The target is sulfiredoxin from Pterygota.

Target sequence: MNNISKRLSLITRFIFINKSTVISRMNCDMTSIHSSQDAEIHDVPMNILLRPFPPDVNDEKVASLMETLSNPKTESLVPPIDVLWITGREGGDYYYSFGGCHRYTAHRRLGRHTIKAKLIKSTITDLRTYLGNSTPDLK

Starting minibinder sequence: NYLQRFFREFDEEYPDQSFYYKLFIFKHFRRLVDLIKKELGGGEEDEVIEQLMQFFRYLTRNKSPEEIEEILDEILQ

Predicted complex (target, then binder):
């Protein structure tokens, strides 16, 4: 029996039970990932954003966000979206966005030209996590 | 697509969360989806992947990042 079979058995056990922790915790060499990311927030032109995932939005959530964005007193309550900033192998800059479907859609429906975004310096390996074998060669 | 749906729902639930934490969660979810597809190879993978999504929602709601890493390392070793 291989490690793969054991891993699948553990997954099935956890999924089937669908409860609190059943496996005793093991001490591991995890260093505390200190979340000192201080993402730069920018007004990003919407036309540079690459969004490969089809949109899937709830129209009521979009309408609510559109109201919030249209009121100067509440506009700042809308969090910036995450944007993966990837430099290609020949120095090109690419701006991928995978989340924030409702926020993006609300800005688009309002005819906005920019959206507040956290620009997160990212790698092609990070992009491959989202796109798998569909990951393009970024120049 | 399960991966796209999981990511969208997770990002929507935690819009202010650290990107590196979200990436960590998504990397592990993807690895487990790929393992399920490889090992089951068939028509029941959808139900197992749905249960995996519920499991990840349980983890992210009830466990610290350190606890989640330990749990996932045990599963993937």
């Amino acid at each position: 029996m291989n490690n793969i079979s054991k891993r699948l058995s553990l997954i099935t056990r956890f999924i089937f039970i669908n409860k609190s922790t059943v496996i005793s915790r093991m001490n591991c060499d995890m260093t505390s990932i200190h979340s000192s990311q201080d993402a730069e927030i920018h007004d990003v032109p919407m036309n540079i954003l690459l969004r490969p995932f089809p949109p899937d939005v709830n129209d009521e959530k979009v309408a609510s966000l559109m109201e919030t964005l249209s009121n100067p007193k509440t506009e700042s309550l809308v969090p910036p979206i995450d944007v993966l900033w990837i430099t290609g192998r020949e120095g090109g800059d690419y701006y991928y966005s995978f989340g924030g479907c409702h926020r993006y859609t609300a800005h688009r429906r309002l005819g906005r030209h920019t959206i507040k975004a956290k620009l997160i310096k990212s790698t092609i390996t990070d992009l491959r996590t989202y796109l798998g074998n569909s990951t393009p060669d970024l120049k | 697509n399960y991966l796209q749906r999981f990511f969208r729902e997770f990002d929507e639930e935690y819009p202010d969360q650290s990107f590196y934490y979200k990436l960590f969660i998504f990397k592990h979810f993807r690895r487990l989806v790929d393992l399920i597809k490889k090992e089951l190879g068939g028509g029941e993978e959808d139900e197992v992947i749905e249960q995996l999504m519920q499991f990840f929602r349980y983890l992210t709601r009830n466990k610290s990042p350190e606890e989640i890493e330990e749990i996932l390392d045990e599963i993937l070793q």

All structures here were computer models, and the effects on binding were predicted from them, not measured.

## Variant 1: P15W, E39M, E67Y

Together, P15W, E39M and E67Y probably left the binder holding the target less tightly. In the starting design, which was the first baseline, binder Pro15 lay in a loop against target Pro79, Glu39 in helix 2 touched target Ile4, and Glu67 in helix 4 touched target Arg25. The variant could not be placed reliably on the target, so no new contacts could be read, and the swaps were dropped.

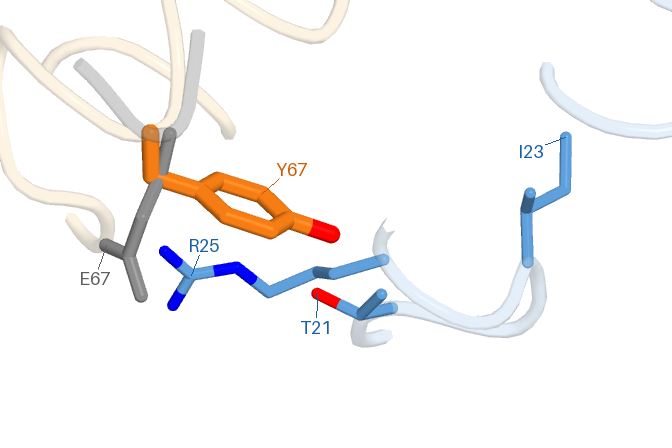
E67Y on the earlier design's pose near target Thr21, Ile23 and Arg25, with the old side chain gray, the new one orange and the target's residues blue. Dashes in these pictures mark polar contacts in a single prediction; the text goes by what most predictions agree on, which may be fewer bonds.

## Variant 2: L23V, E70F

With L23V and E70F, predicted binding went down. Binder Leu23, in helix 2, had rested on target Asp126, Thr129 and Tyr130, while Glu70, in helix 4, had formed a salt bridge with target Arg25. Valine has less reach than leucine, and phenylalanine has no charge to pair with arginine. Either could have mattered, but the pose was too uncertain to tell. Neither was kept.

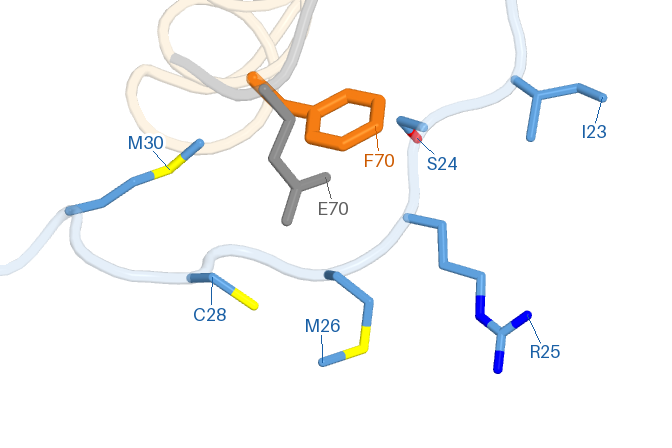
E70F near target Ile23, Arg25 and Met26.

## Variant 3: F26W, I36W

The thing to know about F26W and I36W is that they greatly weakened the predicted interaction. In binder helix 2, Phe26 had packed against target Thr129 and Tyr130, and Ile36 had only grazed target Ile11. Two tryptophans may have been too bulky for the interface or the binder's own fold, though no dependable pose emerged to show it. The baseline stood.

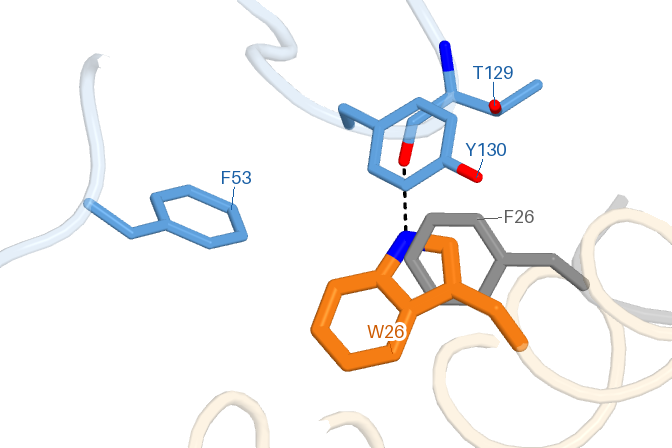
F26W with target Phe53, Thr129 and Tyr130.

## Variant 4: F7Y, R8L

Once the binder carried F7Y and R8L, the complex was predicted to form more readily. Both positions are in helix 1. Binder Tyr7 kept the old phenylalanine's contacts with target Phe98 and Tyr130, though not Gly99. Leu8 gave up arginine's salt bridge to target Asp56, stayed on Cys101 and picked up Phe53. Nonpolar packing on that ring plausibly outweighed the lost charge pair, but the swaps were not tested separately. This became the baseline.

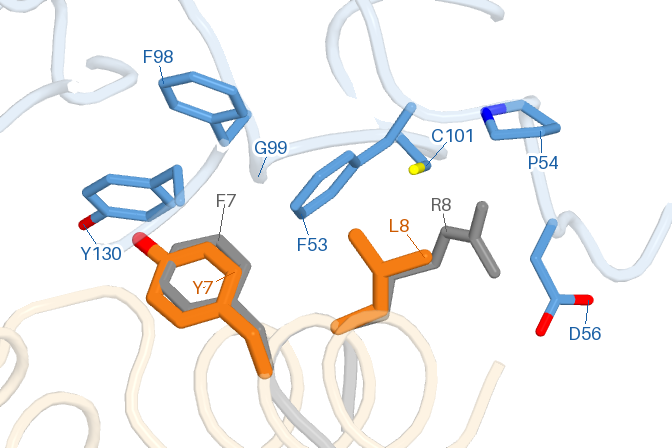
R8L and F7Y among target Phe53, Asp56, Phe98, Cys101 and Tyr130.

## Variant 5: E66D

E66D probably left the binder holding on about as tightly as before. At this helix 4 position, neither glutamate nor the shorter aspartate had a steady target contact. The pose shifted, trading a few contacts elsewhere, and the swap was not kept.

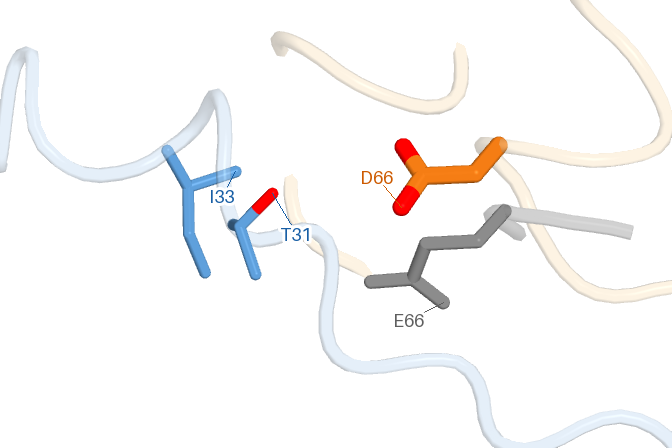
E66D near target Thr31 and Ile33.

## Variant 6: K63Y

With K63Y, predicted binding went up. Binder Lys63, in the loop between helices 3 and 4, had only brushed target Val22, whereas tyrosine packed against it. A broad ring likely covered this nonpolar side chain better than a flexible lysine could. The pose also moved, parting binder Leu40 from target Leu8, so the gain may not have been purely local. Tyr63 joined the baseline.

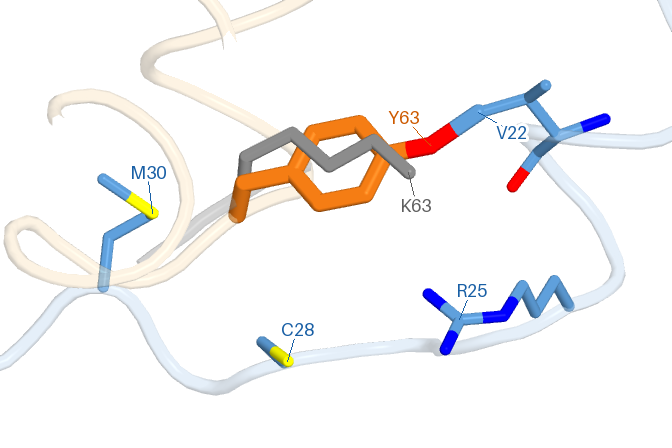
K63Y with target Val22, Arg25 and Met30.

## Variant 7: F19I

F19I sharply weakened the modelled interaction. Near the start of helix 2, binder Phe19 had spanned target Asp82, Leu84 and Ile120. Isoleucine no longer reached Leu84, and two other contacts went too: binder Pro15 with target Pro79, and binder Leu23 with target Thr129. Being hydrophobic was evidently not enough; the large, flat ring seemed to seat this whole stretch. Phe19 stayed.

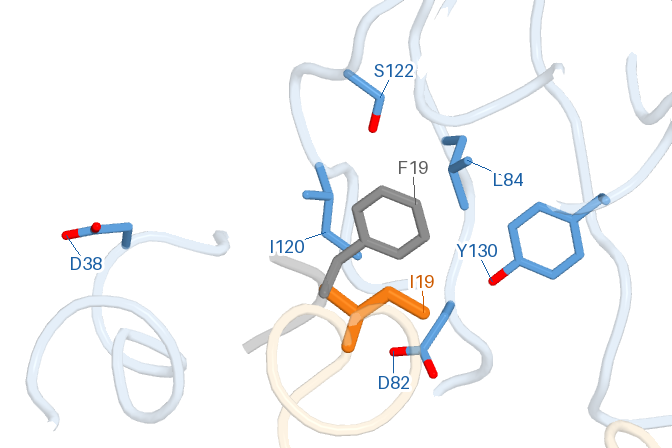
F19I with target Asp82, Leu84 and Ile120.

## Variant 8: Q4M, P15A, R30K

Given Q4M, P15A and R30K, the complex was expected to form much less readily. In binder helix 1, Met4 kept glutamine's contact with target Phe53 and added Pro54, while Ala15 in the loop still touched target Pro79. In helix 2, Lys30 still lay against target Thr129 but lacked arginine's hydrogen bond to its backbone. The pose shifted, and binder Tyr7 and Asp16 came off target Phe53 and Pro79, respectively. The missing bond or a loop loosened without its proline could have been responsible. All three swaps were discarded.

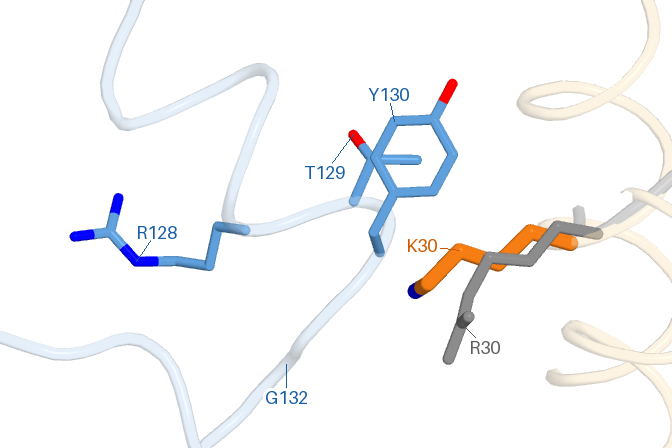
R30K beside target Arg128, Thr129 and Tyr130.

## Variant 9: R31M, F55W, T60K

R31M, F55W and T60K probably left the binder holding the target far less tightly. Binder positions 31, in helix 2, and 60, in helix 3, had no steady target contact before or after. Trp55, also in helix 3, gained packing on target Ile15 and a hydrogen bond to its backbone, where phenylalanine had no lasting contact. However, the pose moved, and binder Tyr7 lost a hydrogen bond it made to target Tyr130 in the baseline. The contacts did not readily explain so large a drop. The baseline was unchanged.

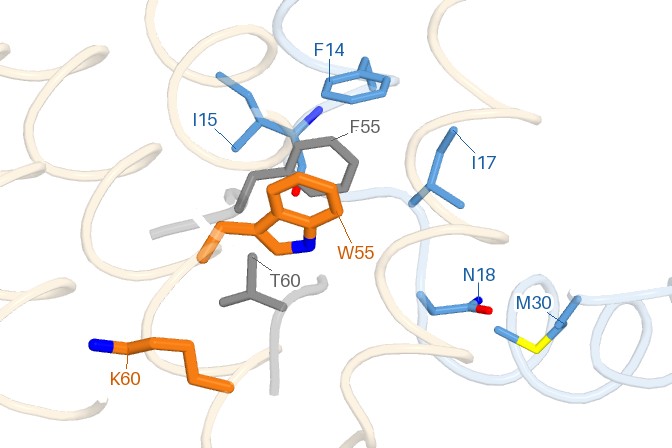
F55W and T60K near target Phe14, Ile15 and Asn18.

## Variant 10: Q4E, L23F, R31I

With Q4E, L23F and R31I, computed binding rose. Binder Glu4 touched target Phe53 as glutamine had, and Phe23 took over leucine's place on target Asp126, Thr129 and Tyr130, perhaps filling it more fully. Ile31 packed against target Val22 and Arg25, where arginine had found no steady partner and might have been repelled by the like charge.

The pose shifted, bringing binder Leu32, Leu35 and Glu39 onto target Ile15, Asn18 and Phe14, respectively, while binder Lys27 lost a salt bridge to target Asp126. Broader packing along helix 2 was a plausible reason for the gain, though no one swap could be credited. All three entered the baseline.

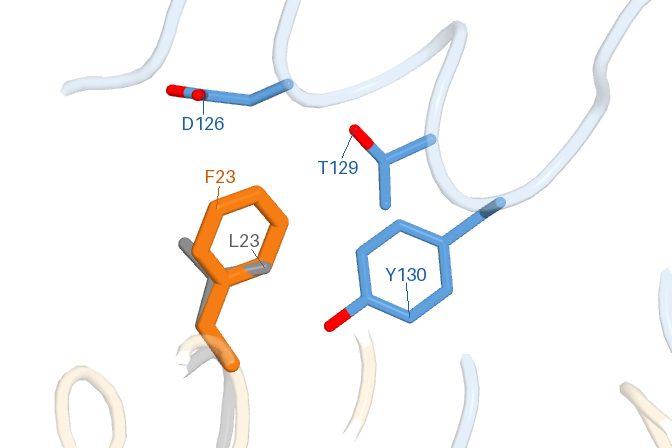
L23F against target Asp126, Thr129 and Tyr130, with the old binder laid onto the new pose.

## Variant 11: E12D, Y20E, L35E

The combination of E12D, Y20E and L35E weakened the predicted interaction. In binder helix 1, Asp12 kept glutamate's hydrogen bond to target His102 but traded packing there for a salt bridge with target Lys61. In helix 2, Glu20 lost tyrosine's contact with target Ile120, and Glu35 left leucine's site on target Asn18 to pair with target Arg7. The pose shifted, and the two new salt bridges apparently did not make up for the lost packing. The variant was set aside.

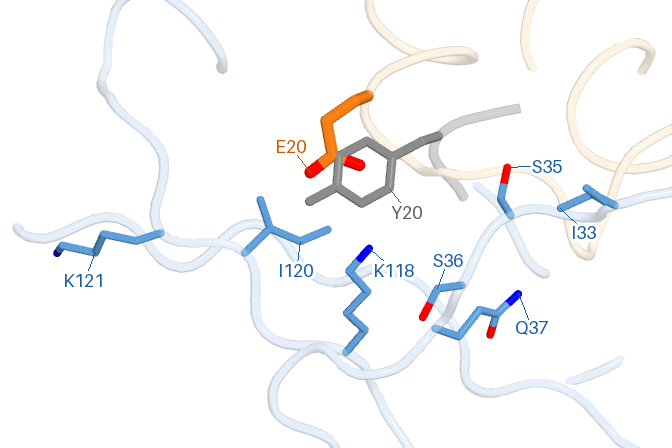
Y20E near target Gln37, Lys118 and Ile120.

## Variant 12: L35E

With L35E alone, the complex was predicted to form about as readily as the baseline's. Binder Glu35 again exchanged target Asn18 for a salt bridge with Arg7. As the pose shifted, binder Glu39 and Leu40 came off target Phe14, so the gains and losses may simply have cancelled. Leu35 was retained.

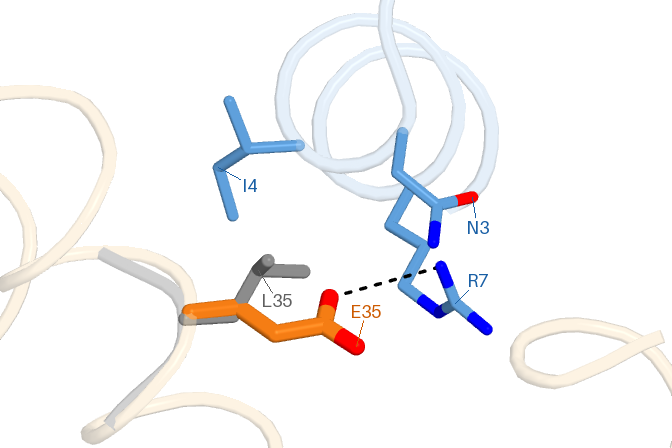
L35E with target Asn3, Ile4 and Arg7, the old binder laid onto the new pose.

## Variant 13: E45A

E45A probably left the binder's grip much as it was. This helix 3 position had no steady target contact as glutamate or alanine. A shift in pose separated binder Leu76 from target Ile15 at no apparent cost, and the swap was not adopted.

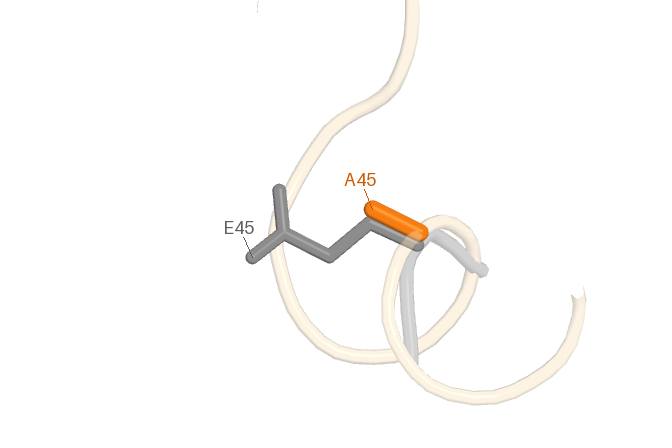
E45A, with the old binder laid onto the new pose and no target residue close enough to draw.

## Variant 14: E12D, Y20E, Q51N

With E12D, Y20E and Q51N, predicted binding fell. Binder Asp12 again engaged target Lys61 and His102, and Asn51 in helix 3 packed on target Ile11, which glutamine had only skimmed. Glu20 left target Ile120 and made just glancing contact with His34, Ser36 and Gln37. A charged side chain is a poor substitute for a ring lying on isoleucine, but E12D was also shared with variant 11, so either remained suspect. The baseline held.

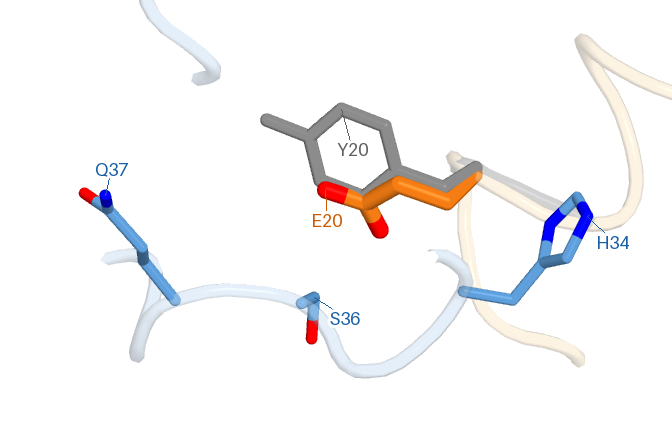
Y20E near target His34, Ser36 and Gln37, with the old binder laid onto the new pose.

## Variant 15: Y7W, E12Y, D16Y

Y7W, E12Y and D16Y greatly weakened the computed interaction. Binder Trp7 still packed on target Phe53, Phe98 and Tyr130, but its hydrogen bond went to the backbone of Phe98 instead of to Tyr130. Tyr12 lost the bond to target His102 and made one to Lys61. In the loop, Tyr16 stayed on target Pro79 and bonded to the backbone of Leu77. Meanwhile binder Leu8, Pro15 and Lys27 lost target Cys101, Pro79 and Thr129, respectively, suggesting that the larger side chains unseated established contacts. None was kept.

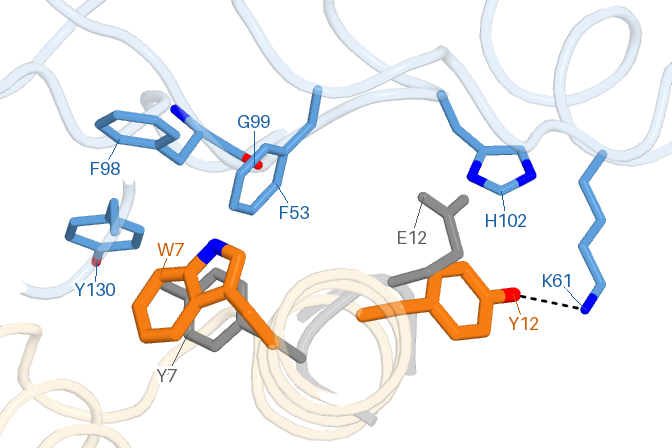
Y7W and E12Y with target Phe53, Lys61, Phe98, His102 and Tyr130.

## Variant 16: E12D

When the binder carried only E12D, the complex was expected to form about as readily. Binder Asp12 kept the hydrogen bond to target His102, and its salt bridge with target Lys61 seemed to offset the lost packing. This pointed toward Y20E as the trouble in variants 11 and 14. The baseline kept Glu12.

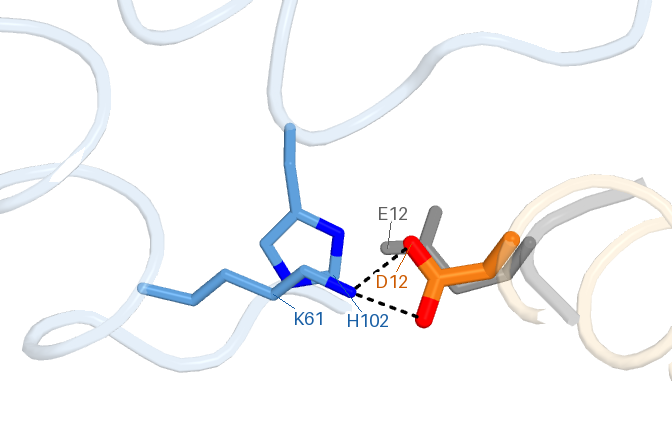
E12D with target Lys61 and His102.

## Variant 17: E12D, L35E

E12D and L35E together probably left binding about as tight as before. The salt bridges from binder Asp12 to target Lys61 and from binder Glu35 to target Arg7 both returned, while binder Glu39 came off target Phe14. The pair was not adopted. Since variant 11 differed from this one only by Y20E, its predicted loss could be traced to that swap, most likely through the missing contact with target Ile120.

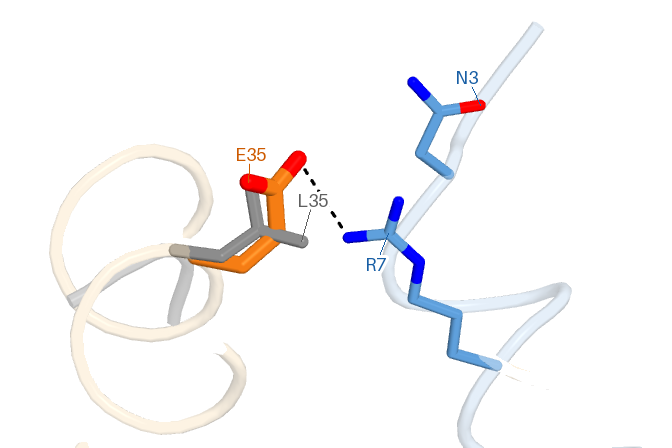
L35E near target Asn3 and Arg7, with the old binder laid onto the new pose.

## Variant 18: D73E

With D73E, predicted binding stayed put. Neither acid made a steady target contact from this spot in helix 4. Binder Glu69 and Ile75 lost target Ile33 and Ile15, respectively, suggesting that those contacts counted for little. Asp73 remained.

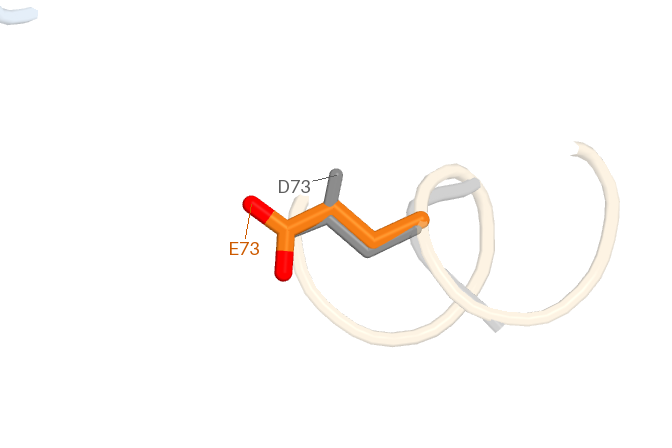
D73E, with no target residue close enough to draw.

## Variant 19: L35E, L40Y, L52V

L35E, L40Y and L52V left the predicted interaction essentially unchanged. In binder helix 2, Glu35 paired with target Arg7 and touched Ile4, and Tyr40 lay on target Ile4 where leucine had lain on Phe14. In helix 3, Val52 lost leucine's contact with target Ile11 and only grazed Leu8. The shifted pose appeared to trade one set of contacts for a comparable set nearer the target's N-terminus. The swaps were not carried forward.

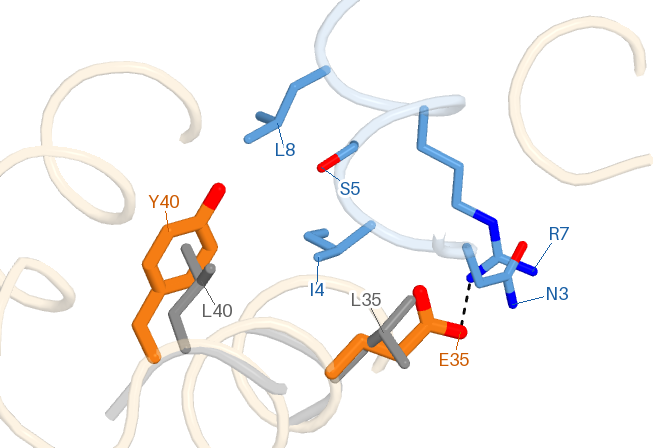
L35E and L40Y near target Ile4, Arg7 and Leu8, with the old binder laid onto the new pose.

## What the target wants from a binder

The best design was variant 10, carrying Q4E, F7Y, R8L, L23F, R31I and K63Y. It had a confidently modelled interface and was predicted to bind far better than the starting design.

Final sequence: NYLERFYLEFDEEYPDQSFYYKFFIFKHFRILVDLIKKELGGGEEDEVIEQLMQFFRYLTRNYSPEEIEEILDEILQ

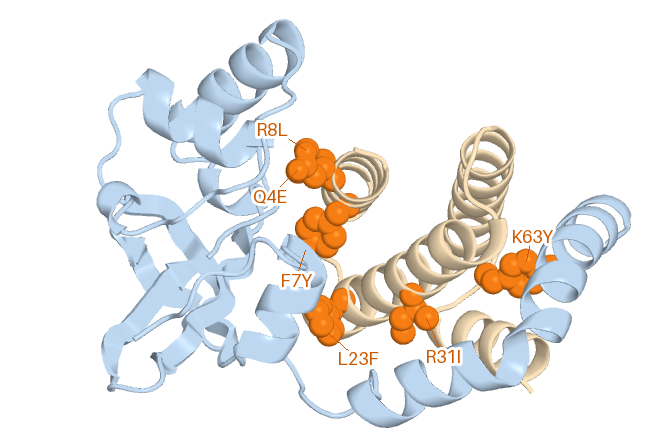
The final complex, with the target pale blue, the binder pale orange and the side chains that differ from the start as orange spheres.

The predictions favored aromatic and nonpolar packing from binder helices 1 and 2. The clearest needs were phenylalanine at binder position 19, across target Asp82, Leu84 and Ile120, and tyrosine rather than glutamate at 20, on target Ile120. With less certainty about each one's share, they favored binder Tyr7 and Leu8 around target Phe53, Phe23 and Phe26 on target Thr129 and Tyr130, and Ile31 on target Val22. Binder Tyr63 helped when introduced, though its contact with target Val22 did not persist in the final model.

Polar contacts framed this packing. Binder Glu12 hydrogen-bonded to target His102, and aspartate served about equally. Binder Arg30 bonded to the backbone of target Thr129, and was replaced only in a variant that fared far worse. The salt bridges from binder Asp11 and Lys22 to target Arg103 and Asp82, respectively, were never tested.

The predictions argued against shrinking binder Phe19, putting an acid at position 20, or adding several bulky rings at once. Every variant with a new tryptophan fared worse, though always alongside other swaps. Extra salt bridges to target Lys61 or Arg7 brought no predicted gain when they displaced packing, and neither did small changes at binder positions without a steady target contact.